# Tuning an antibody against an HTH LysR-type protein

The target is a bacterial HTH LysR-type domain-containing protein: MKVRTKVWIEDDRGKVVFGGGREHMLEAIRHLGSMNKAAKALKMSYRALWARIKSTEDRLGAKLVTTRPGGGKASGSSLTPTGKRFLKSFKLLEDSVHQRADKEFDKIFRDKRTNKK

The starting antibody Fv, with each chain numbered sequentially: VH: EVQLVQSGAEVKKPGSSVKVSCKASGGTFSDALFSWVRQAPGQGLEWMGGYLTSAKAANYAQKFQGRVTITADESTSTAYMELSSLRSEDTAVYYCARGPDRYKNIDASDSRAMAYWGQGTLVTVSS VL: DIQMTQSPSSLSASVGDRVTITCRASQSVESYLNWYQQKPGKAPKLLIYDASNLLSGVPSRFSGSGSGTDFTLTISSLQPEDFATYYCQQDNSSPWTFGQGTKLEIK

Modelled complex:
Amino acid sequence: MKVRTKVWIEDDRGKVVFGGGREHMLEAIRHLGSMNKAAKALKMSYRALWARIKSTEDRLGAKLVTTRPGGGKASGSSLTPTGKRFLKSFKLLEDSVHQRADKEFDKIFRDKRTNKK
Amino acid sequence: EVQLVQSGAEVKKPGSSVKVSCKASGGTFSDALFSWVRQAPGQGLEWMGGYLTSAKAANYAQKFQGRVTITADESTSTAYMELSSLRSEDTAVYYCARGPDRYKNIDASDSRAMAYWGQGTLVTVSS
Amino acid sequence: DIQMTQSPSSLSASVGDRVTITCRASQSVESYLNWYQQKPGKAPKLLIYDASNLLSGVPSRFSGSGSGTDFTLTISSLQPEDFATYYCQQDNSSPWTFGQGTKLEIK
Repeated sequence: MKVRTKVWIEDDRGKVVFGGGREHMLEAIRHLGSMNKAAKALKMSYRALWARIKSTEDRLGAKLVTTRPGGGKASGSSLTPTGKRFLKSFKLLEDSVHQRADKEFDKIFRDKRTNKK
Repeated sequence: EVQLVQSGAEVKKPGSSVKVSCKASGGTFSDALFSWVRQAPGQGLEWMGGYLTSAKAANYAQKFQGRVTITADESTSTAYMELSSLRSEDTAVYYCARGPDRYKNIDASDSRAMAYWGQGTLVTVSS
Repeated sequence: DIQMTQSPSSLSASVGDRVTITCRASQSVESYLNWYQQKPGKAPKLLIYDASNLLSGVPSRFSGSGSGTDFTLTISSLQPEDFATYYCQQDNSSPWTFGQGTKLEIK
């Protein structure tokens, strides 16, 4: 048996600010350099991706994605410095929670007789 | 321990294609960033592209766009790189590499640095 | 594409010396700069990630510093096993790019 966890962040009104879905969206944008390519890879429309990112940006009061106008060498999308920091912080939170859950799972479920092996 | 084991050396003719495999073990495959990096004899390192397993999508260096295809098979934990329309200047050692493992390298979990490398695959293109 | 330029291209040094290798980016890569060591016939080995973080298991004589466009790898007291080629690499913007390498040779 293995334990798994999910982590998400809510505002004071109980609305989701950020979670695993938006984490994957930011990762895809960062990796692919394009909101269009990220949307395609995640099997969602560009509009849906944009709306989810915009929603989080509005709730955080900060830009997470920057889009350069098309046609130039630097055309496309990337994460802002704030977006990179937030993604990093969320990953650390997720990993810390999961690591603690693994330790507690082993401790609580290893009290069974099989844990001596 | 994360390990990457690549397929063996290949000799190819100009105009043909090569597909190199990279079998990963000991890490979390579903949350990994695989890169392909080549090194021509006596030359430096050149990033060709990367595959983000969570997005099931590859990004390619513009130089290789249209000739390289990077894929992965999650069921066998194997990444692949196929390079087509081979030329003599494609003679190189081809490395697969992956980023830090989310659970084995927690301090580096957001880093995209290439923490683990395969042994390399020599591809020789000659007539 | 962000160009990474290393200095020097080659360097001769003796065991025990302090060695400094620099890497300059053509535009800011923030702190997203990695350092690798490569010995002949071997795959590269990651030493430093995110400019200054030492990968676990890498000897503490290696250190990295810098941000933006200018970065430094330092070996505080050179050991026989440190003679190799060193590469910097940015992962801030695609395509990810390597410096041309710095070959560190025994004097």

Every structure and binding outcome here is a prediction, with no experimental measurement behind it.

## Design 1: L:E30W

L:E30W is likely to be highly detrimental to binding relative to the parent, meaning the best design so far (H: and L: mark the antibody's heavy and light chains, and target residues have no prefix). L:Glu30, in CDR-L1, forms a salt bridge with the target's Lys84. With tryptophan there, the antibody can no longer be placed reliably on the target. Losing the negative charge and adding a bulky ring could both contribute. The starting design remains the parent.

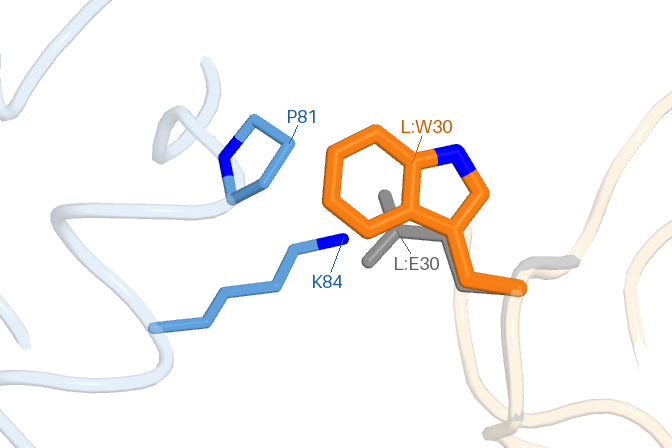
L:E30W laid onto the parent's pose near Pro81 and Lys84, with the old side chain in gray, the new one in orange and target residues in blue. Dashes in these pictures mark polar contacts in a single prediction; the description keeps to bonds found in a majority of the models.

## Design 2: H:Y51F

Set against the parent, H:Y51F comes out about equivalent in predicted binding. H:Tyr51, in CDR-H2, only grazes the target's His31, and phenylalanine does the same. Elsewhere, H:Ile106 picks up a contact with Gln99, to no clear benefit. Phenylalanine is tyrosine without the hydroxyl, so that group appears dispensable. The substitution is not kept.

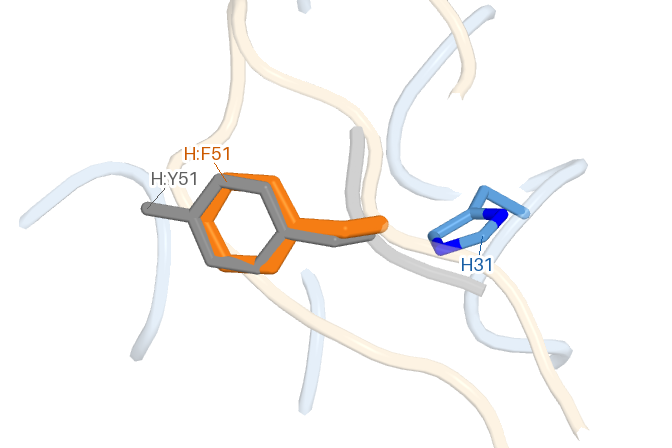
H:Y51F beside the target's His31.

## Design 3: H:Y51K

Here the binder carries H:Y51K, which is predicted to underperform the parent by a wide margin. The glancing contact with His31 gives way to a complex with no dependable arrangement. So slight a contact hardly explains so large a loss. Since phenylalanine is tolerated, the aromatic ring may support the shape of CDR-H2 in a way that a flexible, charged lysine cannot.

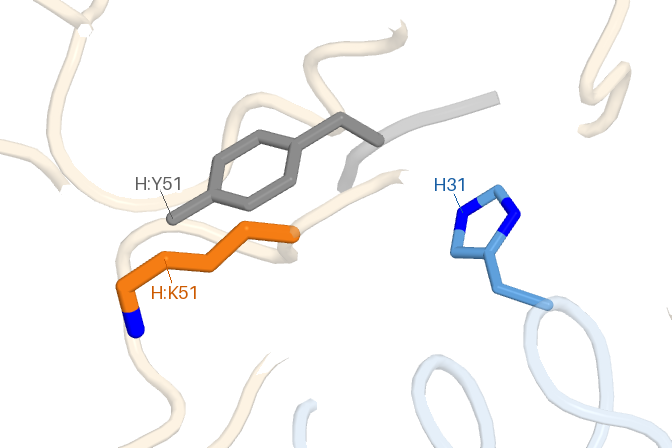
H:Y51K beside the target's His31.

## Design 4: H:Y103N

Basically, H:Y103N pushes predicted binding upward. H:Tyr103, in CDR-H3, rests against the target's His98, whereas the smaller asparagine only brushes it. Further along the loop, H:Ile106 gains packing against Gln99.

Removing the ring may let the loop settle more comfortably along the target helix. The Gln99 contact is unlikely to be the whole explanation, because it also appears in design 2 without a gain. This variant becomes the parent.

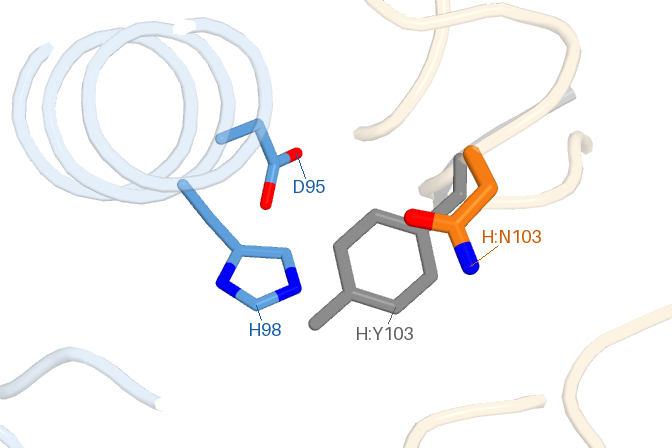
H:Y103N with the target's Asp95 and His98.

## Design 5: H:N103D

For the H:N103D variant, the computed result is a large loss of binding relative to the parent. Asparagine lightly touches His98, while aspartate holds no consistent contact with the target. The two side chains are nearly the same size, which points to charge. This stretch of the target carries Glu94, Asp95 and Asp102, and the loop as it stands may be unable to position another acid favorably near them. The parent keeps H:Asn103.

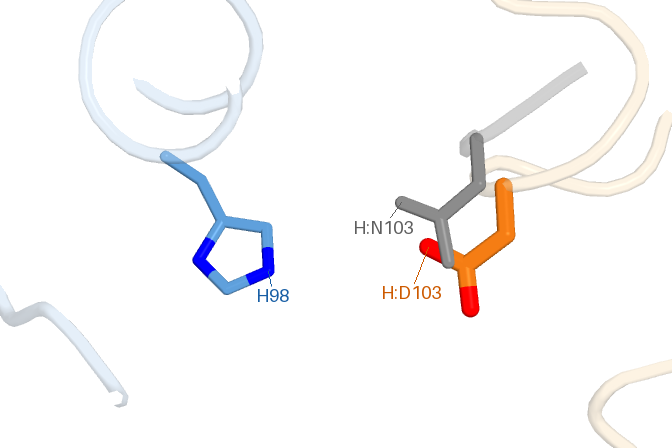
H:N103D near the target's His98.

## Design 6: H:I106Q + L:Y32G

If the binder takes on H:I106Q + L:Y32G, its engagement with the target will likely be severely impaired. In the parent, H:Ile106 lies against Asp95 and Gln99, and L:Tyr32 of CDR-L1 leans on Lys84. The variant has no trustworthy bound structure.

Glutamine replaces a branched hydrocarbon with a polar group, and glycine removes the aromatic side chain altogether. Either could cost useful packing, but their effects cannot be separated here. Neither is kept.

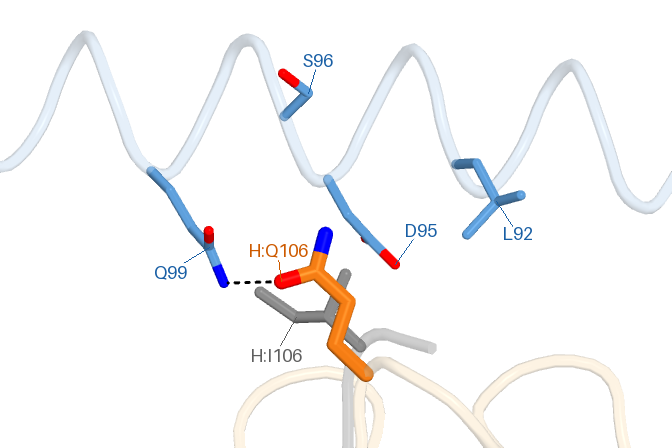
H:I106Q among the target's Leu92, Asp95, Ser96 and Gln99.

## Design 7: H:R112Y

H:R112Y is expected to be very damaging to binding compared with the parent. H:Arg112, in CDR-H3, sits against the target's Arg30, bringing positive charges close together. Tyrosine would remove that apparent repulsion, yet the modelled binding mode becomes uncertain.

Arginines can stack through their flat guanidinium groups, especially when nearby acids offset the charge, and something similar may happen here. A like-charge pair is not automatically a defect. H:Arg112 stays.

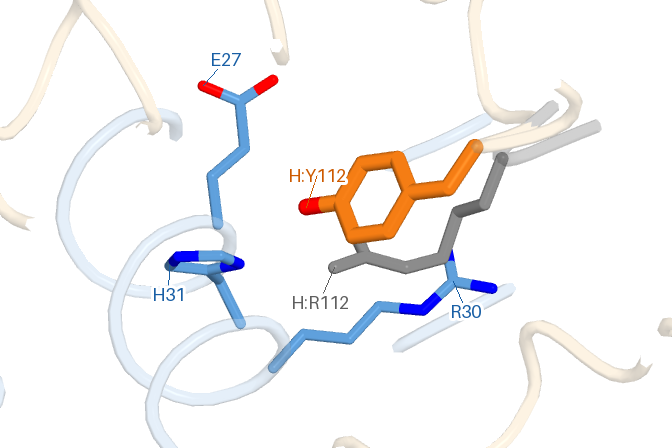
H:R112Y with the target's Glu27, Arg30 and His31.

## Design 8: H:Y51H + H:L52F

Compared with the parent, H:Y51H + H:L52F comes out far worse in predicted binding. H:Tyr51 just reaches His31, while its neighbor H:Leu52 nestles against Glu27 and His31. With both replaced, no convincing complex emerges.

Phenylalanine may be too large for the leucine's place on the helix. Histidine, smaller and more polar than tyrosine or phenylalanine, may also support the loop less well. Either could be responsible, and both are dropped.

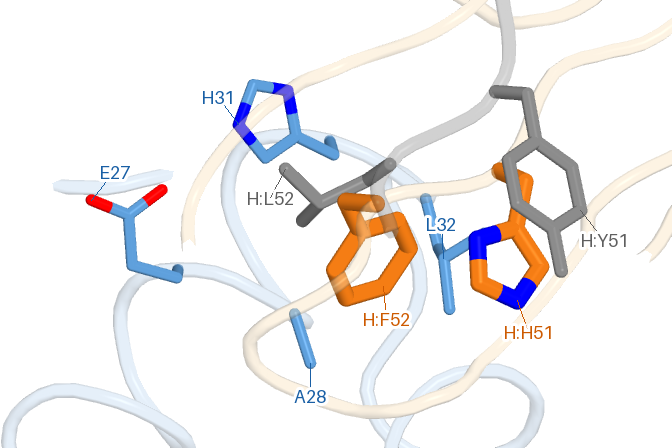
H:Y51H + H:L52F with the target's Glu27, Ala28, His31 and Leu32.

## Design 9: H:R102W

This version of the binder carries H:R102W and is predicted to fall far short of the parent. H:Arg102, in CDR-H3, forms salt bridges with Glu23, Glu94 and Asp95, and lies along Lys91 and Asp95. The tryptophan variant finds no well-defined position on the target.

Arginine suits this acidic cluster because its long side chain ends in a broad, positively charged group. Tryptophan offers surface area but no charge, which probably accounts for the loss.

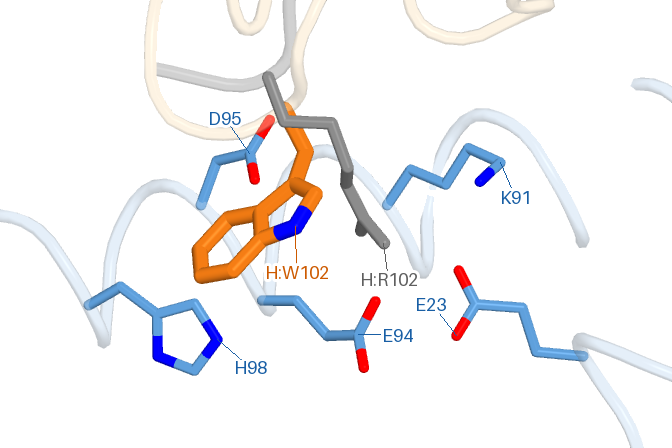
H:R102W amid the target's Glu23, Lys91, Glu94, Asp95 and His98.

## Design 10: H:L33I + H:A58F

In short, H:L33I + H:A58F drives predicted binding sharply downward. H:Leu33 in CDR-H1 has only marginal contact with His31, as does H:Ala58 in CDR-H2 with His31 and Leu32. The variant's placement is unreliable, and those faint contacts do not explain why. A much larger side chain at H:58 or altered branching at H:33 might disturb the loops, but neither is tested alone. The parent is unchanged.

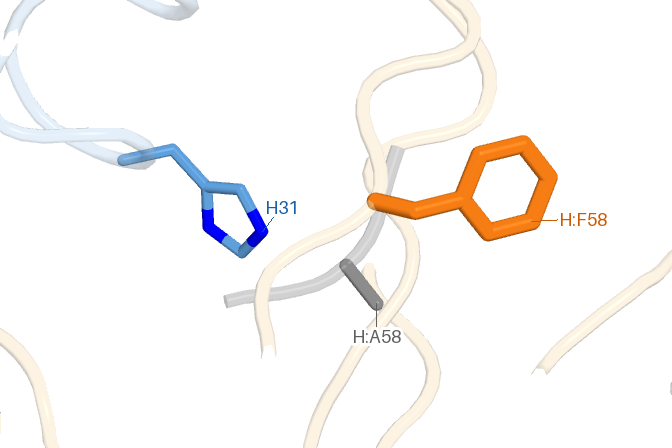
H:A58F near the target's His31.

## Design 11: H:R102N + L:Y32F

When binding is modelled for H:R102N + L:Y32F, the result is a heavy loss relative to the parent. The parent's salt bridges from H:Arg102 and the packing of L:Tyr32 against Lys84 give way to an uncertain complex.

Asparagine is short and neutral, so a failure to engage the acidic cluster would agree with design 9. However, the light-chain tyrosine loses its hydroxyl at the same time, and that may matter too. Both substitutions are discarded.

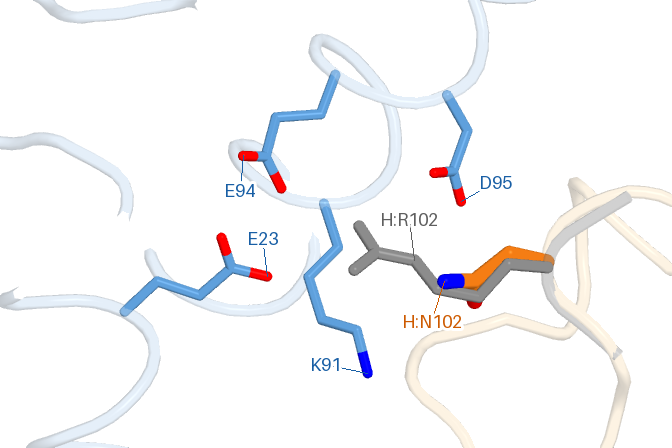
H:R102N laid onto the parent's pose, with the target's Glu23, Lys91, Glu94 and Asp95.

## Design 12: H:N103D + H:D110G

If the binder adopts H:N103D + H:D110G, its engagement with the target will likely be greatly enhanced. Where H:Asn103 only skims His98, H:Asp103 now hydrogen-bonds to it, despite lying near the target's Asp102. H:Asp110, also in CDR-H3, gives up salt bridges with Arg30 and Lys91 and packing against Lys88 and Lys91, leaving a glycine that scarcely meets those lysines. Elsewhere, H:Ser54 gains contact with His24, and H:Arg102 loses its bridges to Glu23 and Glu94.

H:N103D alone is strongly unfavorable in design 5, so adding H:D110G is what turns that variant around. Glycine may give the loop the freedom to aim H:Asp103 at His98, and removing one acid while adding another also preserves the loop's net charge. H:D110G is never tested alone, so its effect without H:Asp103 is unknown. The pair is carried forward in the new parent.

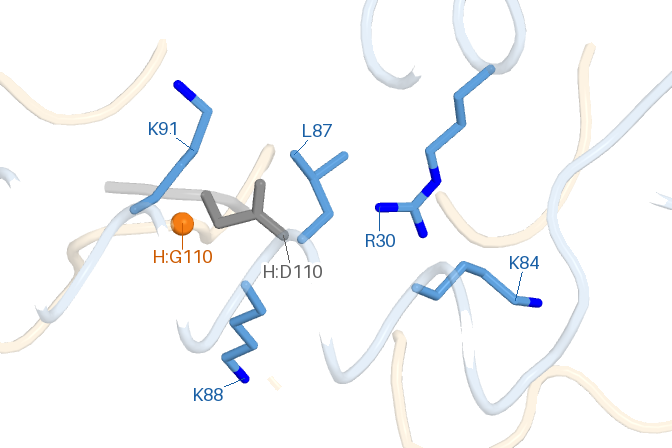
H:D110G with the target's Arg30, Lys84, Leu87, Lys88 and Lys91.

## Design 13: H:A115R

H:A115R is likely beneficial for binding relative to the parent. Neither alanine nor arginine makes lasting contact with the target from this position near the base of CDR-H3. The differences appear elsewhere: H:Arg102 regains its salt bridge with Glu23, while like charges draw close between H:Arg102 and Lys91 and between H:Asp31 and Glu23.

These mixed changes do not clearly explain the gain, which may come indirectly through loop shape or overall charge. The variant becomes the parent.

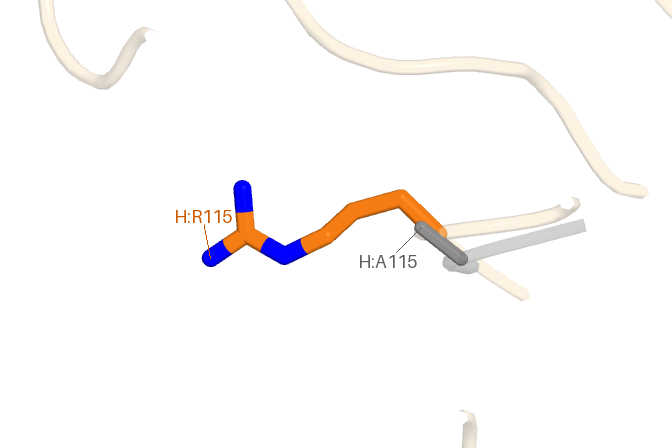
H:A115R, with no target residue close enough to be drawn.

## Design 14: L:Y32Q

Against the parent, L:Y32Q comes out worse in predicted binding. Tyrosine lies against Lys84, whereas glutamine loses that contact and only grazes Arg30. H:Arg102 also stops packing against Lys91, and H:Asp31 is no longer close to Glu23.

An aromatic ring offers a flat surface for lysine's hydrocarbon stem, which a flexible amide probably cannot match. The substitution is not kept.

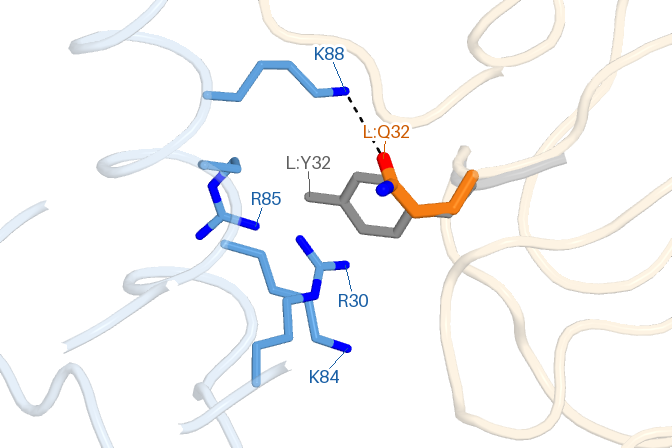
L:Y32Q with the target's Arg30, Lys84, Arg85 and Lys88.

## What the target wants from a binder

The best design overall is design 13, which is predicted to bind far better than the start and differs from it by H:Y103D + H:D110G + H:A115R.

Its sequence is: VH: EVQLVQSGAEVKKPGSSVKVSCKASGGTFSDALFSWVRQAPGQGLEWMGGYLTSAKAANYAQKFQGRVTITADESTSTAYMELSSLRSEDTAVYYCARGPDRDKNIDASGSRAMRYWGQGTLVTVSS VL: DIQMTQSPSSLSASVGDRVTITCRASQSVESYLNWYQQKPGKAPKLLIYDASNLLSGVPSRFSGSGSGTDFTLTISSLQPEDFATYYCQQDNSSPWTFGQGTKLEIK

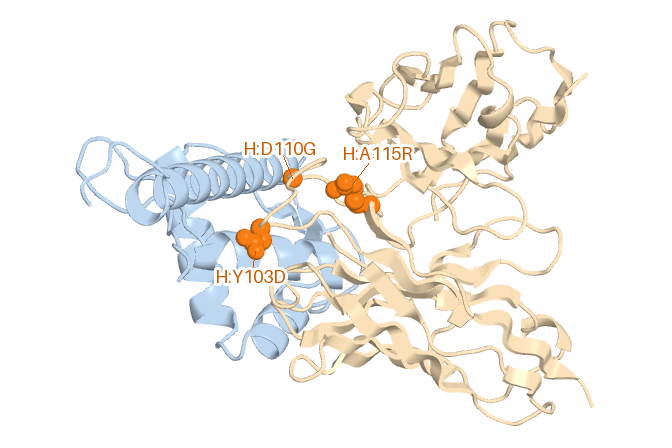
The whole final complex, with the target in pale blue, the binder in pale orange and the side chains that differ from the start as orange spheres.

The site is helical and rich in charge, and the predictions favor matching it patch by patch. The acidic cluster of Glu23, Glu94 and Asp95 calls for a long, positive side chain, supplied by H:Arg102. Alongside it, hydrophobic H:Ile106 covers Asp95 and Gln99, and small, polar H:Ser109 hydrogen-bonds to Asp95.

The basic patch suits acids and an aromatic ring. Lys84 receives a salt bridge from L:Glu30, packing from L:Tyr32 and a hydrogen bond from L:Asn92, while Lys88 pairs with L:Asp50. Around His31, the modelled interface uses compact packing from H:Leu52 and hydrogen bonds involving the backbone at H:Ala57 and H:Asn59. Tyrosine or phenylalanine is favored at H:51, and arginine at H:112 against Arg30.

The predicted gains all come from CDR-H3: a small polar residue at H:103, with aspartate favored only alongside glycine at H:110, and arginine at H:115. The predictions argue against trading the charged residues at L:30, H:102 or H:112 for aromatics, putting lysine at H:51, or removing the ring at L:32. Added bulk near His31 also looks risky, although that evidence comes only from paired substitutions.